The target is a Fis family transcriptional regulator from Caballeronia sordidicola.

Target sequence: MSLQYHIALEALRLSRGYASAAQSLAEVMITVFFLVDAGYGEISREMFSATEVVIAECFEKGRGQNEWSLDVHGYEAFAALVNLHDQQLRRAPLTEILRAKDRLQAFMDGKKI

Starting nanobody, numbered sequentially along the chain: QVQLQESGGGLVQPGGSLRLSCIASGRLFLIDRMGWFRQVPGKERTFVSGIRLYSGRTYYVNSVKGRFTISRDRAKNTVYLQMNSLKPEDTAVYYCAAKNILVKNPYWGQGTQVTVSS

Backbone model:
């Protein structure tokens, strides 16, 4: 749900985040990709790659230093991503949203989608 | 969904050198770590060296520090292990591993044999 990603984003912006907040943002990134693949919204390769760098650095810092945060550029990148996801949720049928969530779970389980 | 292909193993004399390569292919987004493990018959697979793909930070088990160097070529999705001053105890099958931020289990290659013998 859209609210959870906005909460995760603000927690990481304020340096009060946890691994679960960073996990939520990584998950929405993949869900966005699957919904774009299904025909809902558009994301450039450049934007997607930028969010990959941001979240990978967030996890590296969080795991190494127990500090879970985003700088202003990382916040802006993921804010744009979450806003795109909000648009996907308004346009996509529930069946397609549920299918994207199923694909996310299969991805996290290491299965072929 | 990710395939790892090792190469560069072989037979070498003590004191010699080998360079292992691991090429990653498939769906590679959120792969944040790659590295090398090794396995001697009858024993479990053990960590040798790792690299964080985004920062470049490297890690080594103590027994290989100063002798082995891990590096990456991001453009080729390839990780290398330069193995210098090889010893008979380095004899093992070397496996490439890759870890996805969101995926529980690492991906593994099929292994490449390194034999250090006179």
């Amino acid at each position: 749900m859209s609210l959870q990603y906005h909460i995760a984003l603000e927690a990481l912006r304020l340096s009060r985040g946890y691994a679960s907040a960073a996990q939520s943002l990584a998950e929405v990134m993949i869900t966005v990709f699957f919904l774009v693949d299904a025909g809902y919204g558009e994301i450039s390769r450049e934007m997607f790659s930028a969010t990959e760098v941001v979240i990978a650095e967030c996890f590296e810092k969080g795991r190494g230093q127990n500090e879970w945060s985003l700088d202003v550029h990382g916040y802006e990148a993921f804010a744009a991503l979450v806003n795109l996801h909000d648009q996907q949720l308004r346009r996509a049928p529930l069946t397609e949203i549920l299918r994207a969530k199923d694909r996310l779970q299969a991805f996290m389980d290491g299965k072929k989608i | 969904q990710v395939q790892l292909q090792e190469s560069g193993g072989g037979l070498v004399q003590p004191g010699g050198s080998l360079r292992l390569s691991c090429i990653a292919s498939g769906r590679l987004f959120l792969i944040d770590r790659m590295g090398w493990f090794r396995q001697v018959p009858g024993k479990e697979r053990t960590f040798v060296s790792g690299i964080r793909l985004y920062s470049g930070r490297t890690y080594y088990v103590n027994s290989v520090k100063g002798r082995f160097t891990i590096s990456r070529d991001r453009a080729k999705n390839t990780v290398y292990l330069q193995m210098n001053s090889l010893k008979p105890e380095d004899t093992a099958v070397y496996y490439c591993a890759a870890k996805n931020i969101l995926v529980k289990n690492p991906y593994w290659g099929q292994g490449t044999q390194v034999t250090v013998s006179s």

All structures and binding outcomes here are computational estimates, and none has been measured.

## Mutant 1

Q: Is binding lost with F29D?

A: Yes, predicted binding declines sharply. The binder's Phe29, in CDR1, rests against the target's Ile30, Phe33, Phe48 and Phe107. With aspartate, the complex cannot be modelled reliably. A short, charged side chain probably suits this hydrophobic patch poorly. The starting design stays.

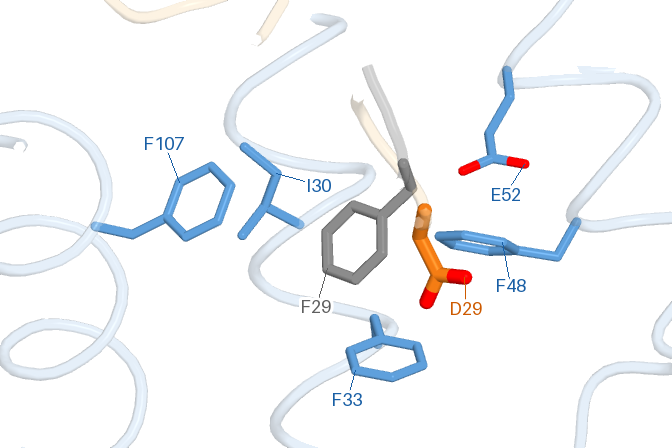
F29D beside target Ile30, Phe33, Phe48 and Phe107, with the old side chain gray, the new one orange and target residues blue. Each close-up shows one of several predicted models, with close polar atoms joined by dashes; only those that persist from model to model count as bonds in the text.

## Mutant 2

Q: F29M would impair recognition of the target. True?

A: Not true; predicted recognition improves. Methionine meets the same hydrophobic residues as phenylalanine, and its flexible chain may fit among them more comfortably. Elsewhere, binder Ile101 gains a backbone hydrogen bond to target Arg63, while binder Asp32 loses its salt bridge to that arginine. This becomes the best design so far.

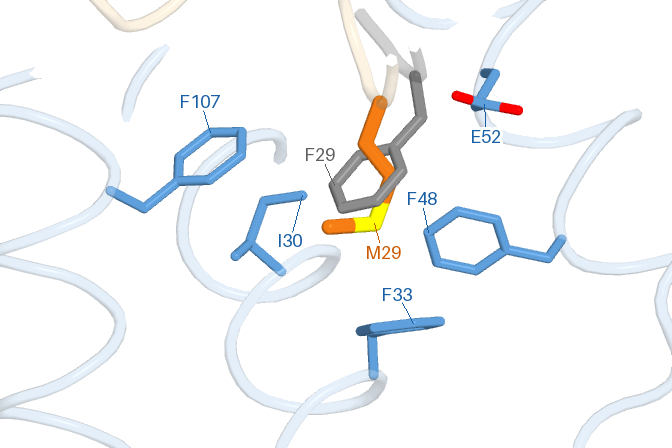
F29M with target Ile30, Phe33, Phe48 and Phe107.

## Mutant 3

Q: Would the R33H, R57K and Y107G mutant bind better or worse than the best design so far?

A: Worse, by prediction. Histidine at CDR1 position 33 removes a positive charge near target Arg63, lysine at CDR2 position 57 grazes target Glu60 as arginine did, and glycine at CDR3 position 107 gives up a faint touch on target Gly110. Binder Arg52 gains a salt bridge to Glu60, while binder Ile101 loses its hydrogen bond. These contacts do not clearly explain the decline, and the mutant is dropped.

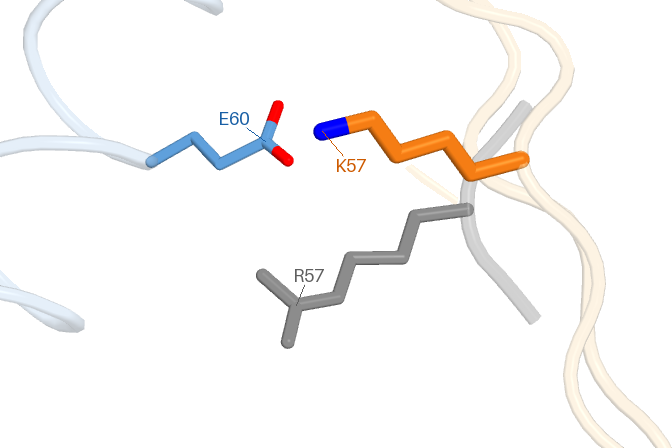
R57K near target Glu60.

## Mutant 4

Q: What do R27G, D32E and V103S do to the interaction?

A: They loosen the predicted interaction greatly. In CDR1, Gly27 forfeits arginine's contacts with target Phe107 and Ile113, although Glu32 forms a salt bridge with target Arg63. In CDR3, Ser103 only skims target Met108, where valine rested. The binder repositions, and its Met29 leaves target Ile30, Phe33 and Phe48. Losing that packing may outweigh the salt bridge. Nothing is kept.

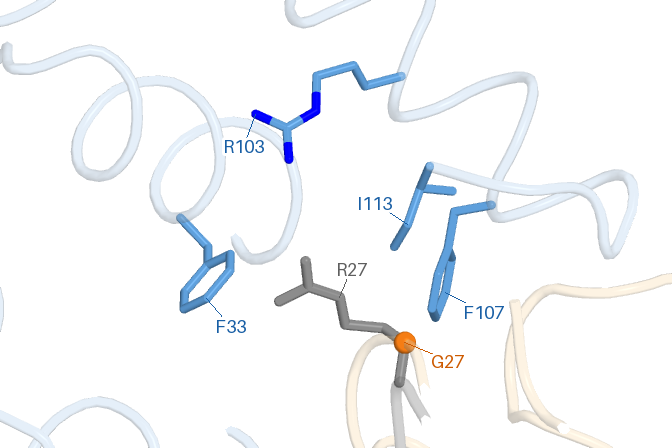
R27G with target Phe33, Arg103, Phe107 and Ile113.

## Mutant 5

Q: Should I prioritize M29F, R57K and V103P when choosing which binders to make?

A: No, predicted binding falls steeply. The binder's Phe29 retains methionine's partners and adds target Phe34, Lys57 drifts away from target Glu60, and Pro103 trades target Met108 for Gln23. Binder Leu102 also loses target Glu27. Phenylalanine has already fared worse than methionine, and proline may distort CDR3, but their shares cannot be separated. The mutant is set aside.

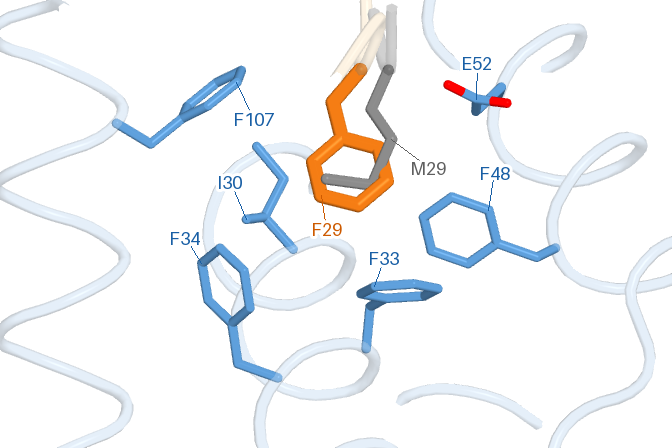
M29F with target Ile30, Phe33, Phe34, Phe48 and Phe107.

## Mutant 6

Q: Do L30I, R52Y and V103N compromise binding?

A: Yes, predicted binding is compromised. In the binder's CDR1, Ile30 still meets the target's Met29 and Ile30 and adds Phe107, but lacks leucine's backbone hydrogen bond to Glu52. Binder Tyr52 lies against target Glu60 as arginine did, and Asn103 only brushes target Met108 and its neighbors. The binder's Met29 loses target Ile30 and Phe33, so disturbed CDR1 packing may contribute. These substitutions are discarded.

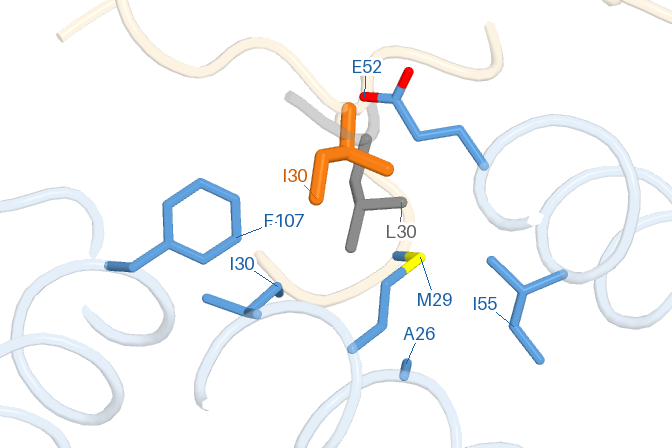
L30I with target Ala26, Met29, Ile30, Glu52 and Phe107.

## Mutant 7

Q: Is binding lost with R27Y, L53W and R57K?

A: No, predicted binding is gained. Binder Tyr27 keeps arginine's contacts with target Phe107 and Ile113 without placing a positive charge beside target Arg103. In CDR2, position 53 stays clear of the target, and Lys57 still only grazes its Glu60. Binder Leu30 adds contacts with target Ala26 and Glu52. Relief of charge repulsion is a plausible cause, though no substitution is tested alone. All three carry forward in the best design so far.

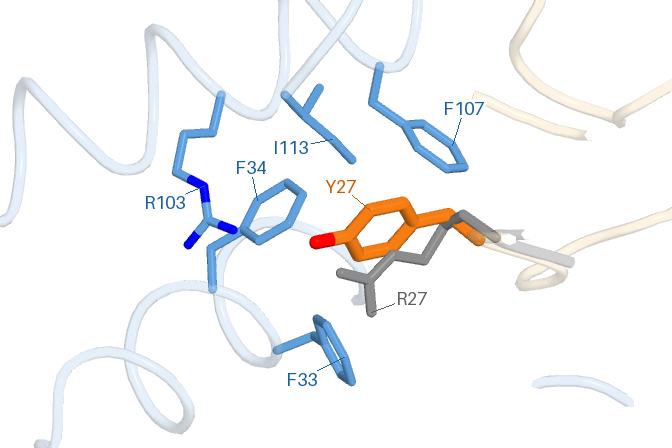
R27Y with target Phe33, Phe34, Arg103, Phe107 and Ile113.

## Mutant 8

Q: M29G, S55H and N100Q would impair recognition. True?

A: True, predicted recognition is severely impaired. With no side chain, binder Gly29 vacates the patch around target Ile30, Phe33 and Phe48. In CDR2, His55 touches target Glu60 without serine's hydrogen bond, while in CDR3, Gln100 meets target Phe107 as asparagine did. The emptied patch seems the likeliest cost. The mutant is dropped.

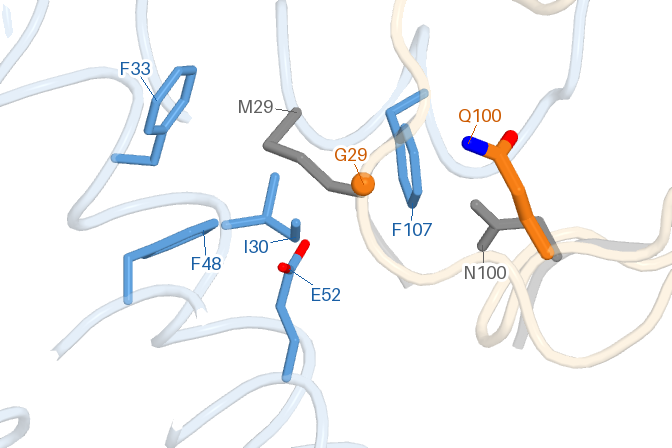
M29G and N100Q with target Ile30, Phe33, Phe48 and Phe107.

## Mutant 9

Q: Would the M29F, K57H and L102K mutant bind better or worse than the best design so far?

A: Much worse, as modelled. Binder Phe29 again adds target Phe34, and His57 remains marginal at target Glu60. In CDR3, Lys102 hydrogen-bonds to target Gln23 but abandons leucine's contacts with Ala26, Glu27, Phe107 and Met108. Binder Leu30 also loses its hold on target Glu52. The new polar bond probably cannot repay the lost packing, and nothing carries forward.

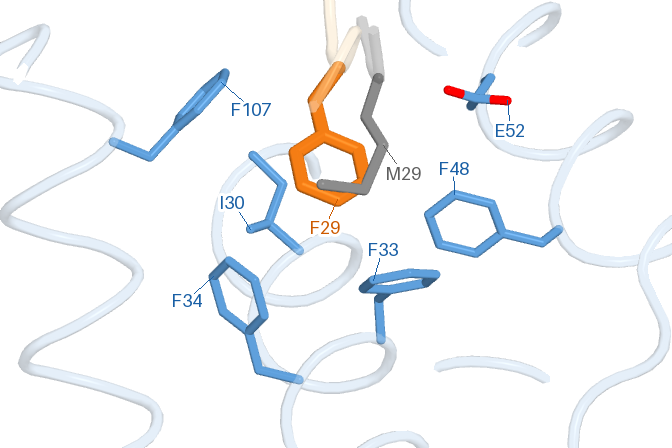
M29F with target Ile30, Phe33, Phe34, Phe48 and Phe107.

## Mutant 10

Q: What does K104R do to the interaction?

A: Nothing notable; the predicted interaction holds. Both side chains at this CDR3 position are long and positive, and both merely skim target Met108. Binder Gln1 gains a hydrogen bond to the backbone of target Phe107, with no evident benefit. Lysine stays.

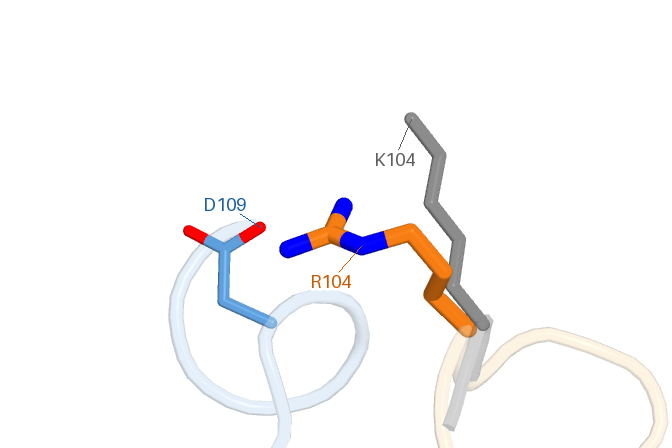
K104R near target Asp109.

## Mutant 11

Q: Should I prioritize L30N, D32W and V103M?

A: No, predicted binding falls a long way. Binder Asn30 adds hydrogen bonding to target Glu52 but gives up leucine's contacts with target Ala26, Met29 and Ile30. Binder Trp32 reaches target Glu52 and Ile55, where aspartate only grazed Arg63, and Met103 keeps target Phe107 but loses Met108. The binder settles differently, perhaps because a polar residue cannot replace leucine on this nonpolar surface. The mutant is set aside.

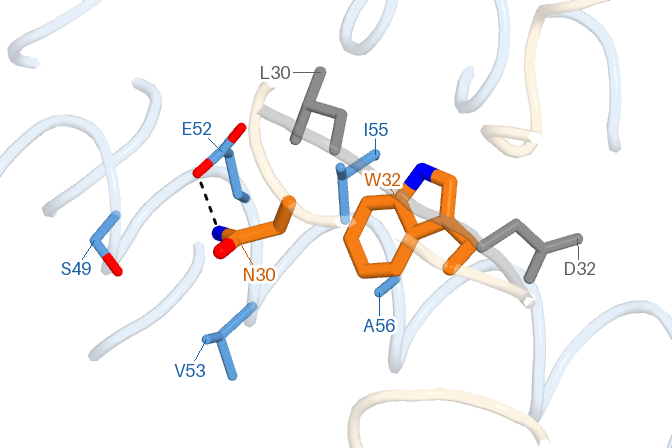
L30N and D32W near target Glu52 and Ile55, with the old binder overlaid on the new pose.

## Mutant 12

Q: Do Y27F, S55L and V103A compromise binding?

A: Yes, predicted binding is heavily compromised. Binder Phe27 keeps tyrosine's contacts and adds target Phe33 and Phe34, but Leu55 cannot make serine's hydrogen bond to target Glu60. The smaller Ala103 loses target Phe107, as does the binder's Met29. Salt bridges appear from binder Asp32 and Arg52 to target Arg63 and Glu60, respectively, yet apparently do not compensate. None of the substitutions is kept.

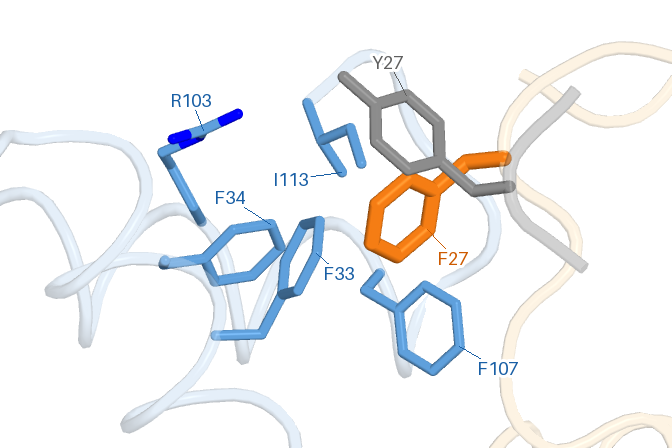
Y27F with target Phe33, Phe34, Arg103, Phe107 and Ile113.

## Mutant 13

Q: Is binding lost with S55N, N100G and V103W?

A: No, binding is predicted to increase. Binder Asn55 preserves the hydrogen bond to target Glu60. Gly100 gives up its contact with target Phe107, while Trp103 lies against that ring and lets go of Met108. Binder Arg52 gains a salt bridge to Glu60, and the backbones of binder Lys104 and target Met108 form a hydrogen bond. CDR3 may be better seated this way. This is now the best design so far.

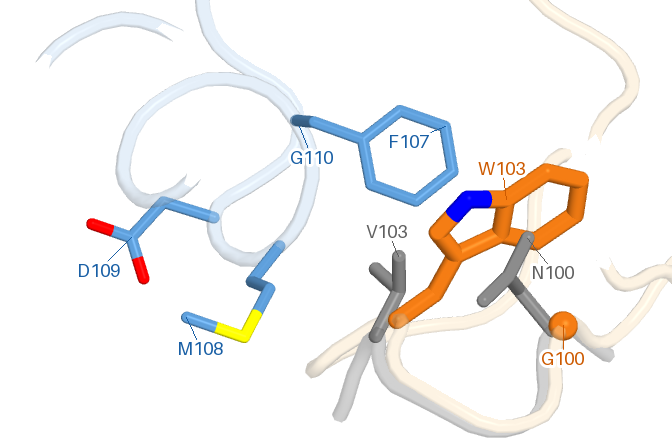
V103W and N100G with target Phe107, Met108, Asp109 and Gly110.

## Mutant 14

Q: Y54R would impair recognition. True?

A: True, predicted recognition suffers badly. The binder's Tyr54, in CDR2, hydrogen-bonds to target Glu52 and covers Val53 and Ala56. Arginine makes only glancing contact there despite the nearby acidic residues. The binder moves, and its Leu30 loses target Ala26 and Ile30. This lone substitution suggests that the site needs tyrosine's ring and hydroxyl more than an opposite charge. Tyrosine stays.

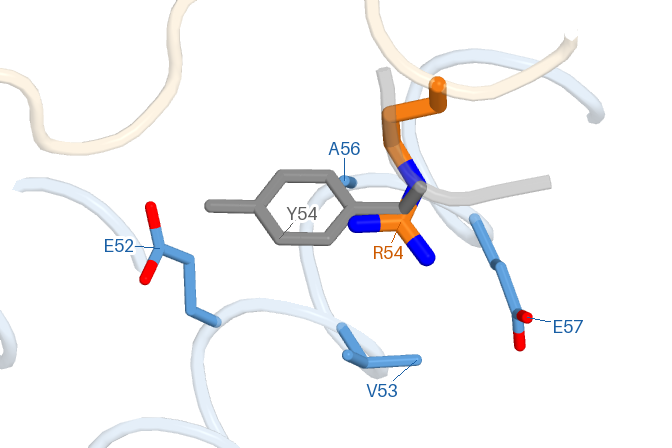
Y54R with target Glu52, Val53, Ala56 and Glu57.

## Mutant 15

Q: Would the Y27Q, M29W and Y54N mutant bind better or worse than the best design so far?

A: Far worse, by prediction. Binder Tyr27 by now also reaches target Phe33 and Phe34 and hydrogen-bonds to Arg103; glutamine retains only Phe34 and Phe107. Binder Trp29 adds target Phe34 and Glu52, but its bulk may crowd binder Leu30, which loses target Ala26 and Ile30. Binder Asn54 surrenders tyrosine's contacts and only brushes target Glu60. Any of these could contribute, and all are dropped.

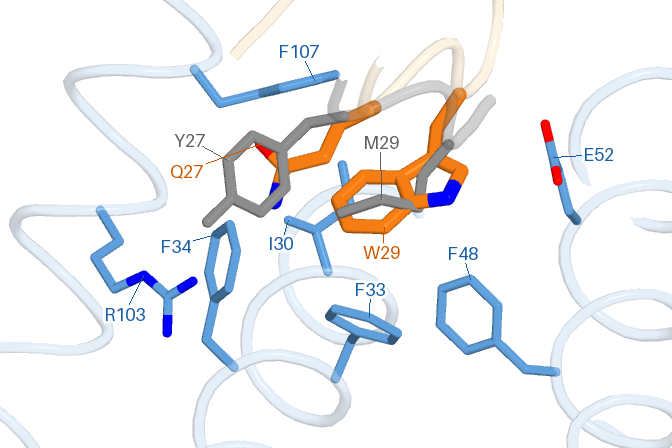
M29W and Y27Q with target Ile30, Phe33, Phe34, Phe48, Arg103 and Phe107.

## Mutant 16

Q: What does W103V do to the interaction?

A: It loosens the predicted interaction. Valine only skims target Phe107, where tryptophan rested. Binder Tyr27 also loses Phe107, and binder Lys104 loses its backbone bond to target Met108. This reversal isolates a contribution from tryptophan, whose broad ring may steady the neighboring contacts. Trp103 stays.

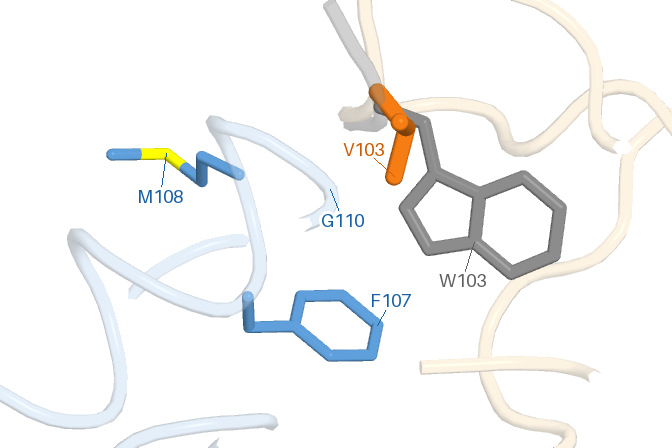
W103V with target Phe107, Met108 and Gly110.

## Mutant 17

Q: Should I prioritize Y27R, M29S and R52Y?

A: No, predicted binding drops sharply. Binder Arg27 replaces the hydrogen bond to target Arg103 with a like charge and loses Phe33 and Phe34. The small, polar Ser29 keeps only target Phe107 of methionine's partners, and neutral Tyr52 cannot form arginine's salt bridge to target Glu60. Both packing and charge pairing appear to suffer, and the mutant is discarded.

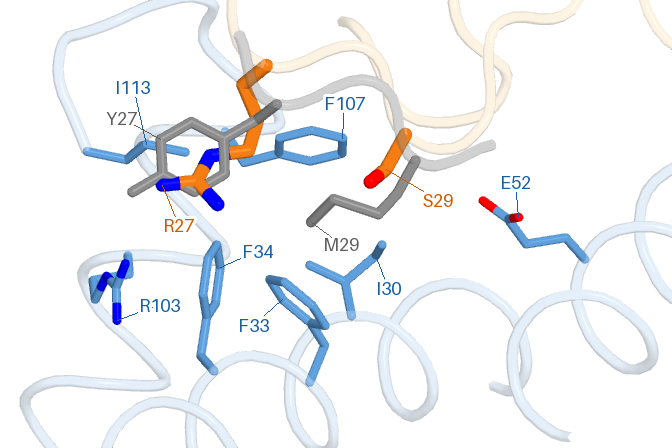
Y27R and M29S with target Ile30, Phe33, Phe34, Arg103, Phe107 and Ile113.

## Mutant 18

Q: Do D32W, Y54H and K104M compromise binding?

A: Yes, predicted binding is greatly compromised. Binder Trp32 leans on target Arg63, which aspartate only grazed, and hydrogen-bonds to Glu60, while binder Asn55 loses its own bond to that glutamate. Binder His54 keeps target Ala56 but not Glu52 or Val53. Binder Met104 preserves the backbone bond to target Met108. Losing Tyr54 is a likely factor, given the Y54R result. Nothing is kept.

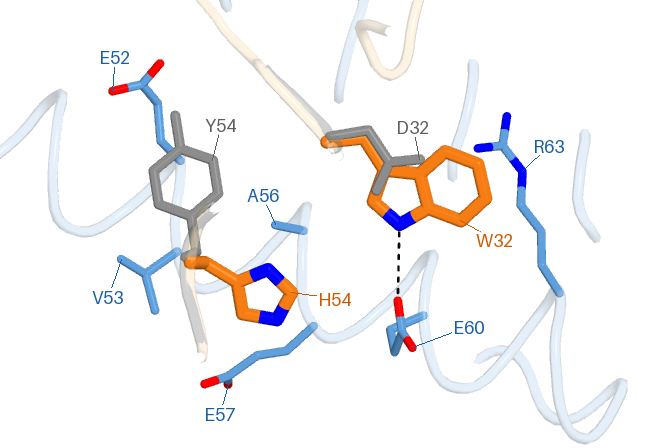
Y54H and D32W with target Glu52, Val53, Ala56, Glu60 and Arg63.

## What the predictions favor

The best design overall is mutant 13, carrying R27Y, F29M, L53W, S55N, R57K, N100G and V103W. Its interface is modelled with confidence, and it is predicted to bind far better than the starting nanobody.

Final sequence: QVQLQESGGGLVQPGGSLRLSCIASGYLMLIDRMGWFRQVPGKERTFVSGIRWYNGKTYYVNSVKGRFTISRDRAKNTVYLQMNSLKPEDTAVYYCAAKGILWKNPYWGQGTQVTVSS

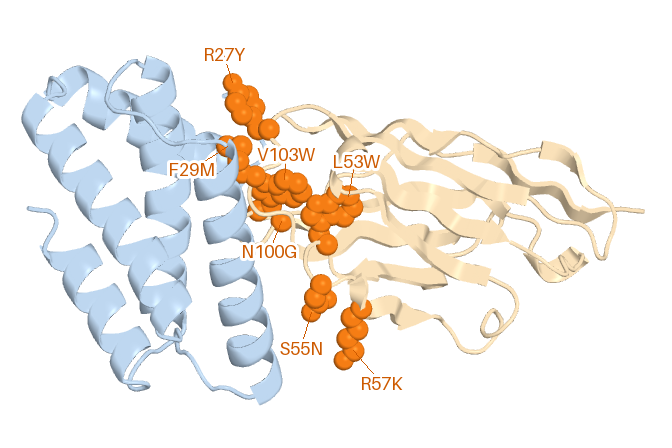
The final complex, with the target pale blue, the binder pale orange and side chains that differ from the start as orange spheres.

The predictions favor covering the target's hydrophobic surface around Ile30, Phe33, Phe48 and Phe107. On the binder, that means flexible Met29 within the patch, Leu30 beside it, Leu102 and Trp103 against Phe107, and Tyr27 offering a ring and a hydrogen bond to target Arg103. Along the target stretch from Glu52 to Glu60, they favor binder Tyr54 for packing and hydrogen bonding, Ile101 against Ala56 and Phe59, and positive Arg52 with a small hydrogen-bonding residue at 55 facing Glu60. Single substitutions support Met29, Tyr54 and Trp103; the other preferences are inferred from contacts and combined changes.

The predictions disfavor charged, tiny or bulky aromatic residues at binder position 29, polar replacements for Leu30 or Leu102, replacing Tyr54, and positive charge beside target Arg103. An added salt bridge or hydrogen bond does not appear to make up for lost hydrophobic packing.